Edits to a minibinder against a bacterial nuclear transport factor 2 family protein

The target was a bacterial nuclear transport factor 2 family protein, possibly a single domain of it.

Target sequence: MALKEVDDQTADPKSAAIADLMQRYFDAIYDGDVAALREIFHPENRLAGMRGDEERYSSLQQFLDRVERRPNQDAYDYKLLSIDRSGRAGVAKISYRYHGVDFVDYMAVLELDGIWRIVAKSFDGYYVDEND

Starting binder sequence: SDEKLRELIKLLIEIIKLIIKILSSKDPKEREKLNQELAELRREFIKRLRAMEDNPGPEVEELEQIFVTIIIRYDKADAEYLRKRR

Folding the sequences together gives this model.
Amino acid sequence: MALKEVDDQTADPKSAAIADLMQRYFDAIYDGDVAALREIFHPENRLAGMRGDEERYSSLQQFLDRVERRPNQDAYDYKLLSIDRSGRAGVAKISYRYHGVDFVDYMAVLELDGIWRIVAKSFDGYYVDEND
Amino acid sequence: SDEKLRELIKLLIEIIKLIIKILSSKDPKEREKLNQELAELRREFIKRLRAMEDNPGPEVEELEQIFVTIIIRYDKADAEYLRKRR
């Protein structure tokens, strides 16, 4: 069966839950709230990306083990750049500064049993110039 | 309730006004300060949405849609502004 999909718009009304999930992610990473991160990520989540010139591949647990547990001292900086959703699947693009690195994250998200979670993250991180 | 809806509308208007002020600013330090204020208002708007009862109604759903649209448009513009200044 082929469903005629609604036009893919940034302003998709059903994307509000994904926007909320992205805000929860940033608040959790900014505050070092590992418990919140565990709730919003799917347990089988994989992370892959670049930090400067270094490739990074992590399971969720490896990522959680590295999260700083103290308040972040960078300015509170978070941008929601796009959401692309079709049905129960989507991708959000966000950017933020975290412990001296500017990240752009592509967050794959999935709705399971009425709950949206992050199931994969790919990212590119750039070290902040200390002279700025 | 209508009171909660009116409060959301007021907050969305404040967010829009602040965005307009940011986009008009030529001072990077002022713009950074105003973005911190915007971050607080964004979090407050989401907090109020989370506190609303089940089935808040089509008017609240419409406000959510407007909010997300405006935030993404602004965040894209702000990211481009910052990219050009680096």
């Amino acid at each position: 069966m082929a469903l005629k999909e609604v036009d893919d718009q940034t302003a998709d009304p059903k994307s509000a839950a994904i926007a909320d999930l992205m805000q929860r992610y940033f608040d959790a990473i900014y505050d070092g709230d590992v418990a919140a991160l565990r709730e919003i990520f799917h347990p089988e989540n994989r992370l892959a990306g670049m930090r400067g010139d270094e490739e990074r591949y992590s399971s969720l647990q490896q990522f959680l083990d590295r999260v700083e547990r103290r308040p972040n001292q960078d300015a509170y900086d978070y941008k929601l750049l796009s959401i692309d959703r079709s049905g129960r699947a989507g991708v959000a693009k966000i950017s933020y500064r975290y412990h001296g690195v500017d990240f752009v994250d592509y967050m794959a998200v999935l709705e399971l049993d009425g709950i949206w979670r992050i199931v994969a993250k790919s990212f590119d991180g750039y070290y902040v110039d200390e002279n700025d | 309730s209508d009171e909660k809806l009116r409060e959301l509308i007021k907050l969305l208007i404040e967010i829009i006004k602040l965005i307009i002020k940011i986009l008009s600013s030529k001072d990077p330090k002022e713009r950074e300060k105003l973005n911190q204020e915007l971050a607080e208002l964004r979090r407050e708007f989401i907090k109020r949405l989370r506190a609303m009862e089940d089935n808040p109604g089509p008017e609240v759903e419409e406000l959510e849609q407007i909010f997300v649209t405006i935030i993404i448009r602004y965040d894209k513009a702000d990211a481009e502004y910052l990219r050009k200044r680096r």

All structures and outcomes here were computed, and none was confirmed by experiment.

The first round changed the binder's glutamate 44 to aspartate, glutamine 65 to alanine and lysine 76 to glutamine. Predicted affinity improved. On the binder's third helix, Gln76 kept the lysine's contact with target Leu81 and added a hydrogen bond to its backbone, while position 65 moved from target Pro13 to Ala11. Position 44, on the second helix, made no lasting contact either way. The new bond may have helped, though no edit was tested alone. All three were kept.

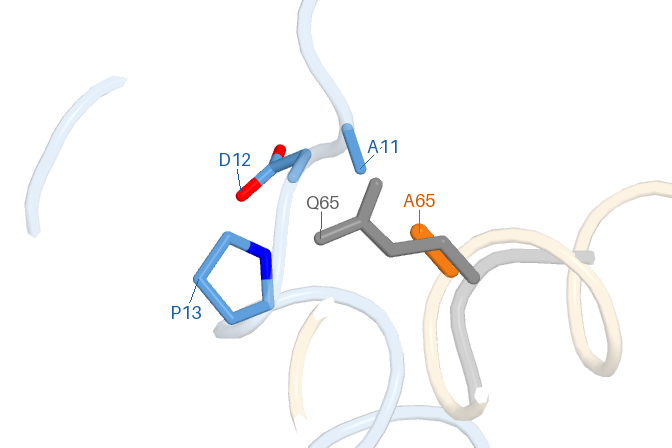
Glutamine 65 to alanine near target Ala11, Asp12 and Pro13, with the old side chain gray, the new one orange and target residues blue. Throughout, dashed lines are the polar contacts of just the one model drawn; the text counts only contacts that most of the models share.

The next variant carried glutamine 36 to tyrosine, arginine 43 to leucine, aspartate 75 to serine and leucine 82 to phenylalanine. It was predicted to bind far less avidly than the best design so far, and could not be placed reliably. Binder Arg43 had formed a salt bridge with target Asp27, and binder Asp75 a hydrogen bond to the backbone of target Leu80. Either loss seemed a likelier cause than the edits at 36 and 82, which had only grazed the target.

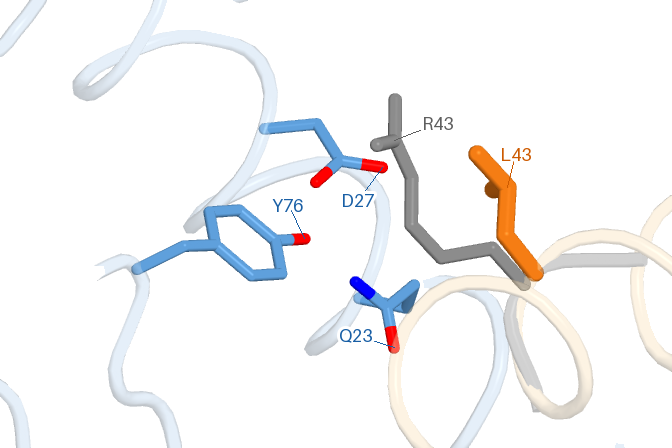
Arginine 43 to leucine, laid onto the earlier pose, with target Gln23, Asp27 and Tyr76.

With arginine 43 to histidine, isoleucine 46 to lysine and alanine 65 to glutamate, the modelled hold on the target was far looser. The shorter His43 only brushed target Asp27. Binder Lys46 gained a salt bridge to target Asp20 but left Gln23, and binder Glu65 lay against target Pro13 and the similarly charged Asp12. The new bridge apparently could not offset the other changes.

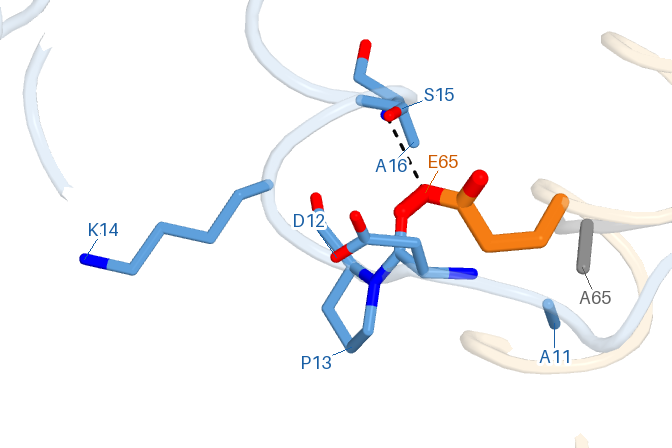
Alanine 65 to glutamate beside the target stretch from Ala11 to Ala16.

Round four changed isoleucine 46 to tryptophan alone. Predicted affinity rose. From the binder's second helix, the isoleucine had rested on target Asp20 and Gln23, and the tryptophan extended that contact to Ala19. Its broad ring probably covered more of the target helix. The edit was carried forward.

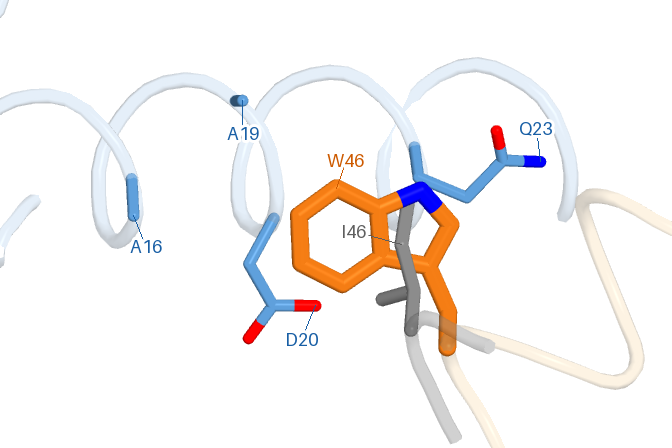
Isoleucine 46 to tryptophan with target Ala16, Ala19, Asp20 and Gln23.

A variant with alanine 39 to serine, glutamate 40 to arginine, valine 68 to arginine and alanine 79 to glutamine was expected to bind more avidly than the best design so far. Binder Ser39 added hydrogen bonds to the backbone of target Tyr76 and, through its own backbone, to Tyr78. Binder Arg40 reached target Tyr76, where the glutamate had made no lasting contact, and the unedited binder Arg42 bonded to the backbone of target Tyr78.

On the third helix, Arg68 exchanged target Ala16 and Ala19 for Ser15, and Gln79 touched target Leu81 as well as Lys79. A better-secured target loop may explain the gain, but the credit belonged to the group. All four edits were kept.

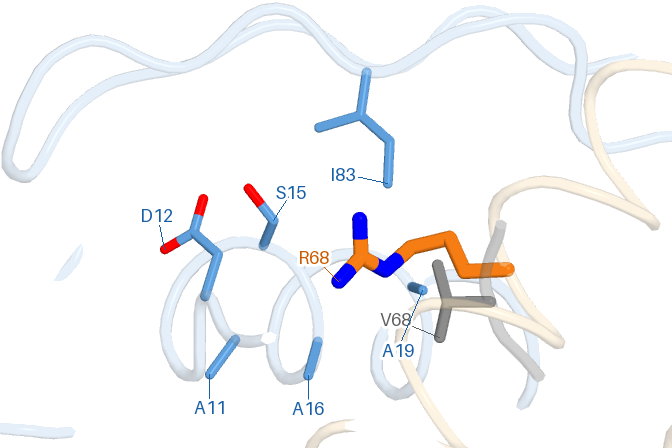
Valine 68 to arginine near target Ser15, Ala16 and Ala19.

After glutamine 79 to asparagine, the predicted grip was much looser. The shorter amide still met target Lys79 and Leu81, so local contacts did not explain the drop. Farther away, binder Ser39 lost target Tyr78 and binder Arg40 lost target Tyr76, suggesting a change in how the binder sat.

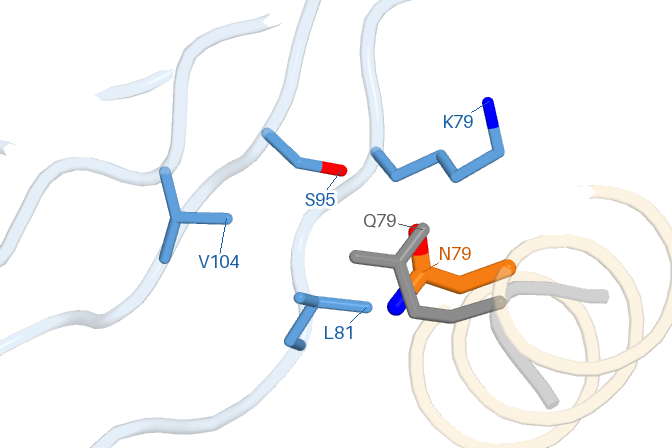
Glutamine 79 to asparagine with target Lys79, Leu81, Ser95 and Val104.

Round seven combined arginine 40 to alanine, arginine 42 to leucine, arginine 50 to leucine and glutamate 64 to lysine. Computed affinity fell sharply, and no dependable complex emerged. The arginines had engaged target Tyr76, Tyr78 and Asp20 respectively, while binder Glu64 had rested on target Ala16. Alanine lacks arginine's reach, and leucine can supply neither a side-chain hydrogen bond nor a salt bridge, so several losses may have added up.

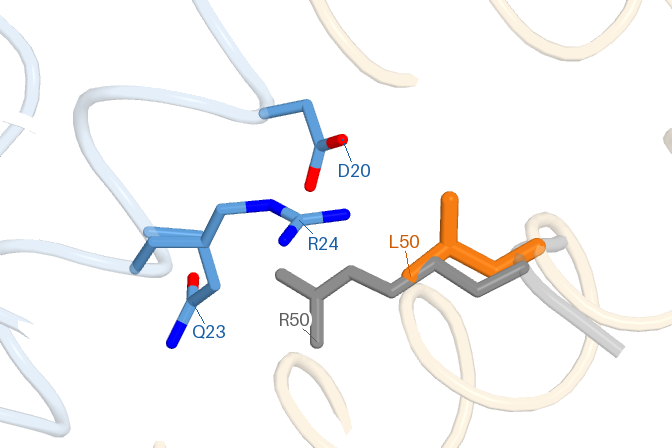
Arginine 50 to leucine, overlaid on the earlier pose, with target Asp20, Gln23 and Arg24.

The glutamine 79 to aspartate variant was predicted to bind less avidly than the best design so far. Despite its negative charge, the aspartate lost target Lys79 and kept only Leu81. Binder Ser39 again let go of target Tyr78. Since asparagine had also fared poorly, glutamine's extra length probably mattered, although the contacts did not show why aspartate cost less.

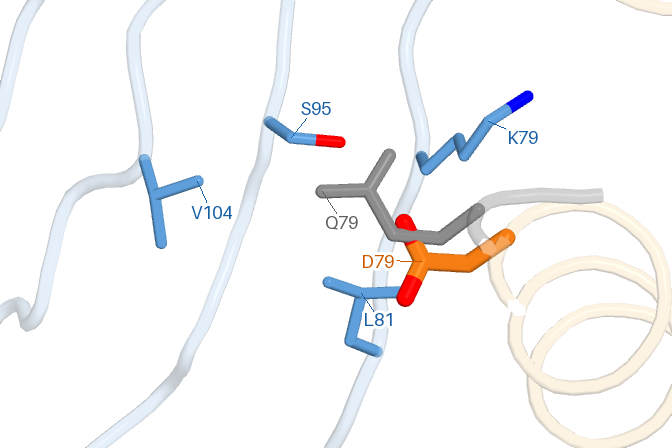
Glutamine 79 to aspartate with target Lys79, Leu81, Ser95 and Val104.

With glutamate 64 to valine, aspartate 75 to valine, glutamine 76 to phenylalanine and aspartate 78 to tryptophan, the expected hold was far weaker, and the binder's position was uncertain. Binder Asp75 and Gln76 had bonded to the backbone of target Leu80 and Leu81, and binder Asp78 had formed a salt bridge with target Lys79. Hydrophobic side chains presumably could not satisfy these polar groups on the target strand.

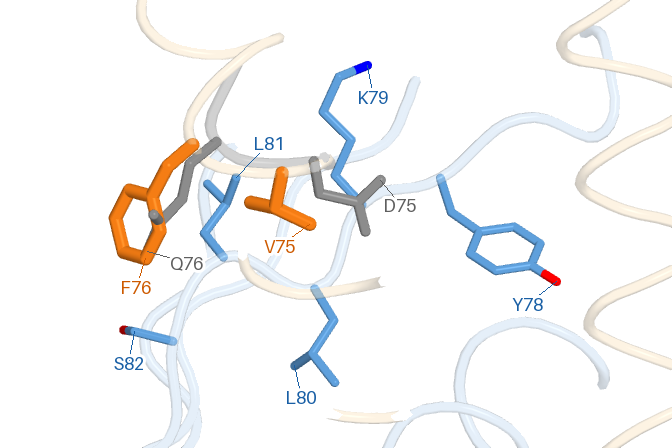
Aspartate 75 to valine and glutamine 76 to phenylalanine, laid onto the earlier pose beside target Tyr78 through Ser82.

Round ten brought serine 39 to phenylalanine, arginine 43 to isoleucine and arginine 86 to lysine. Predicted affinity worsened greatly, with no trustworthy placement. Phenylalanine removed the hydroxyl from position 39 and may have crowded target Tyr76 and Tyr78, while isoleucine lacked Arg43's reach toward target Asp27. Binder Arg86, at the chain's end, had made no lasting contact.

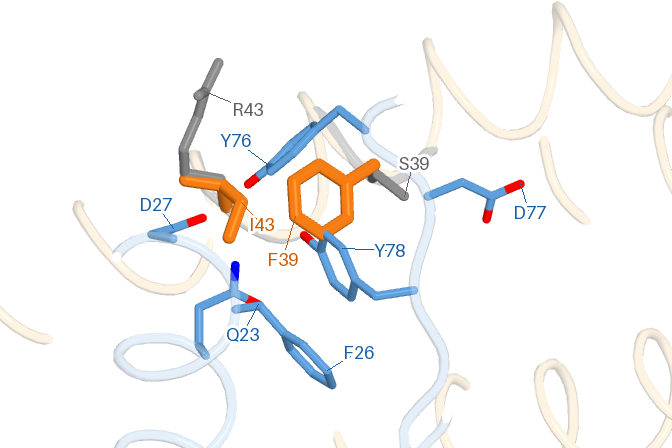
Serine 39 to phenylalanine and arginine 43 to isoleucine, overlaid on the earlier pose, with target Asp27, Tyr76 and Tyr78.

The aspartate 75 to isoleucine variant was expected to bind far less avidly than the best design so far. This edit alone left the complex without a reliable structure. The aspartate had lain against target Lys79 and bonded to the backbone of Leu80. Isoleucine's side chain cannot accept a hydrogen bond, which suggested that this one anchored the interface.

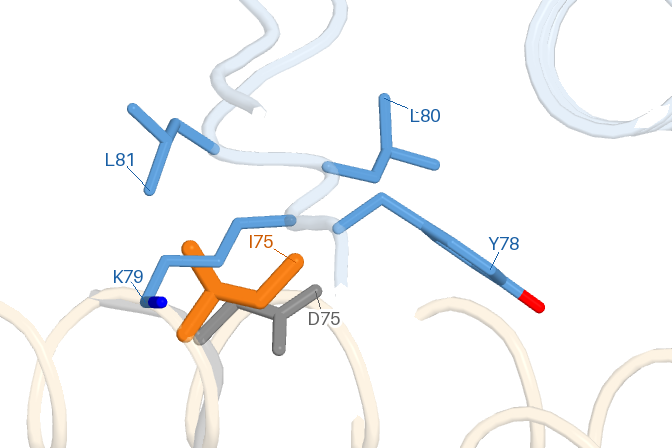
Aspartate 75 to isoleucine, laid onto the earlier pose, with target Tyr78 through Leu81.

With arginine 42 to glycine, arginine 43 to glutamine, glutamate 62 to aspartate and aspartate 75 to glutamate, the modelled hold was much looser, and again no binding arrangement was convincing. The binder gave up the arginines that had met target Tyr78, Asp27 and Tyr76, and glycine may have destabilized its helix. Position 62 had only skimmed target Thr10. Glu75 kept the charge with added length, but its own effect could not be separated.

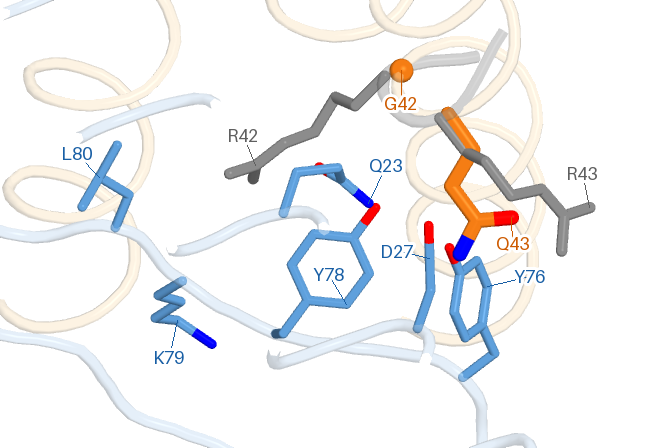
Arginine 43 to glutamine and arginine 42 to glycine, overlaid on the earlier pose, with target Asp27, Tyr76 and Tyr78.

Round thirteen changed tryptophan 46 to valine. Computed affinity dropped steeply. Valine touched target Gln23 but not Ala19 or Asp20, and binder Ser39 traded its bonds with target Tyr76 and Tyr78 for one with Asp77. Together with tryptophan's advantage over isoleucine, this suggested that the site favored a broad side chain.

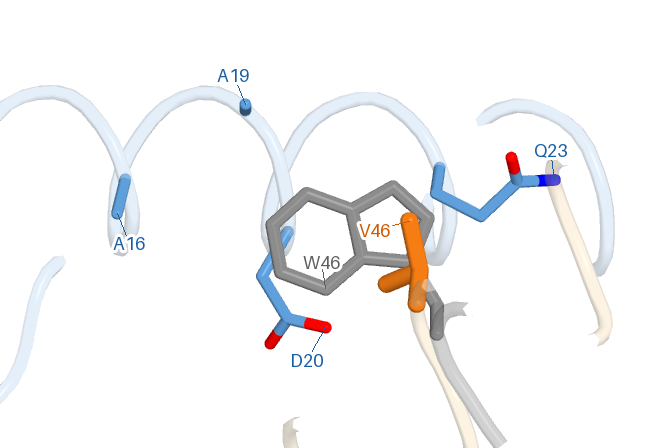
Tryptophan 46 to valine with target Ala16, Ala19, Asp20 and Gln23.

The arginine 50 to lysine variant was predicted to bind much less avidly than the best design so far. Lysine kept the salt bridge to target Asp20 and stayed near the positive Arg24, but no longer nestled against it. Binder Ser39 also lost target Tyr78. Charge alone was apparently insufficient, perhaps because arginine's flat guanidinium group can stack against another arginine.

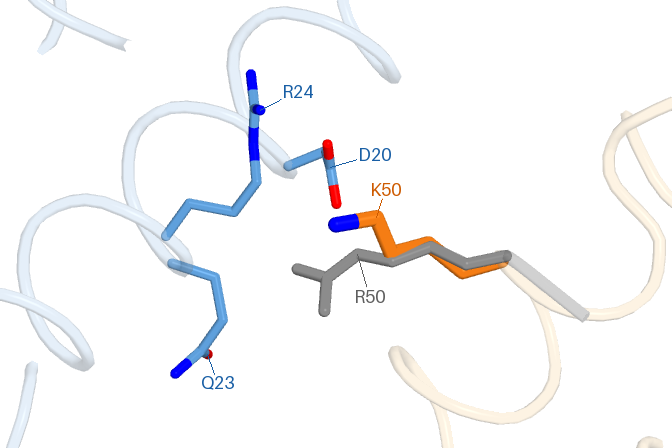
Arginine 50 to lysine with target Asp20, Gln23 and Arg24.

After glutamate 32 to serine, asparagine 35 to aspartate, glutamate 61 to aspartate and arginine 68 to lysine, the predicted grip was far looser, and the binder could not be positioned with confidence. Of these binder residues, only Arg68 had made a substantial contact, with target Ser15. The earlier contacts did not explain so large a loss from such mild edits.

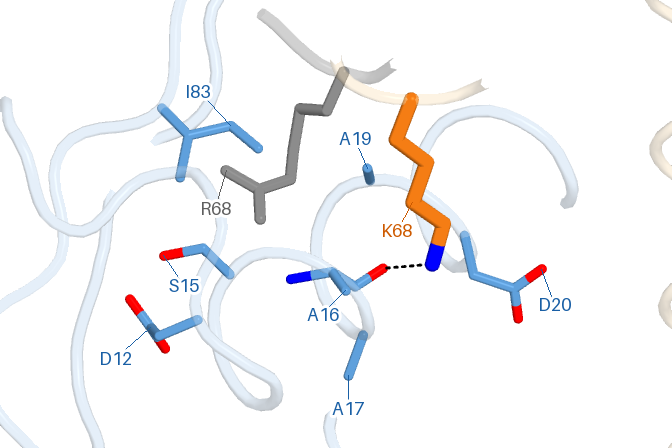
Arginine 68 to lysine near target Asp12, Ser15 and Ala16.

Round sixteen changed arginine 68 to phenylalanine. Predicted affinity worsened. The ring left target Ser15 for Ala16, Ala19 and Asp20, and the binder shifted. Binder Trp46 gained contacts with target Arg24 and Asp27, but binder Ser39 lost its contact with the side of target Tyr76 and its bond to Tyr78. The added packing seemed to come at the expense of the target loop.

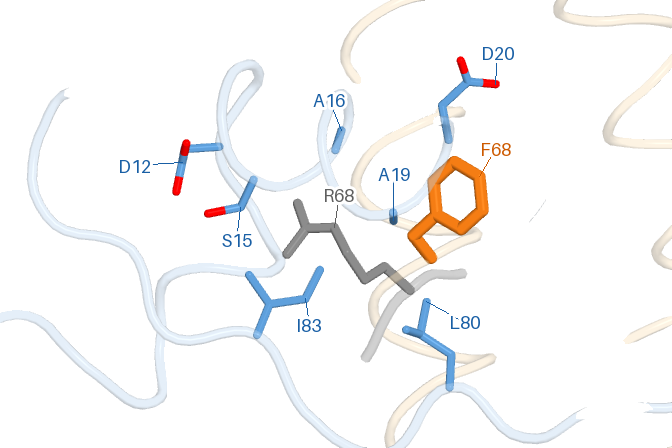
Arginine 68 to phenylalanine with target Ser15, Ala16, Ala19 and Asp20.

The best design overall came from round five and retained the edits of rounds one and four. It was predicted to bind far better than the start, with a confidently modelled interface.

Final binder sequence: SDEKLRELIKLLIEIIKLIIKILSSKDPKEREKLNQELSRLRRDFWKRLRAMEDNPGPEVEELEAIFRTIIIRYDQADQEYLRKRR

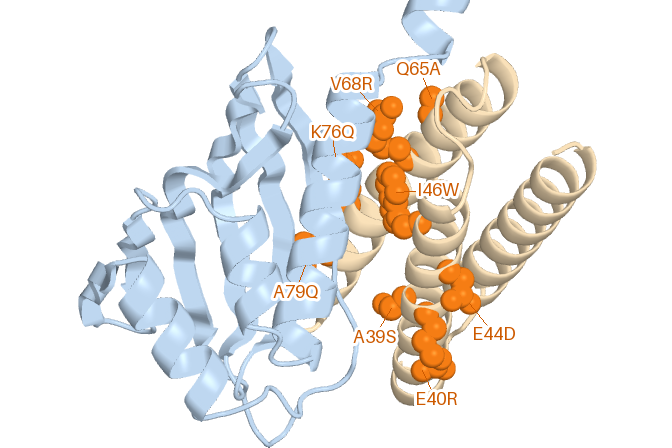
The final complex, with the target pale blue, the binder pale orange and side chains that differ from the start as orange spheres.

Against the target helix, the predictions favored a broad tryptophan at binder position 46 and an arginine at 50. Along the target strand, they favored aspartate at binder 75 for its backbone hydrogen bond and glutamine at 79 for its reach. Each had support from single edits, as did arginine over phenylalanine at 68. Evidence from grouped edits was less certain, but pointed to a small serine at binder 39, arginines at 40, 42 and 43 around the target loop and Asp27, glutamine at 76 for the target backbone, and aspartate at 78 for target Lys79.

The predictions argued against shortening binder positions 46 or 79, treating lysine as equivalent to arginine at 50, and making the strand-facing polar residues hydrophobic. Every weaker variant of the final design whose contacts could be traced had lost the bond between binder Ser39 and target Tyr78, so the predictions favored edits that left that loop contact intact.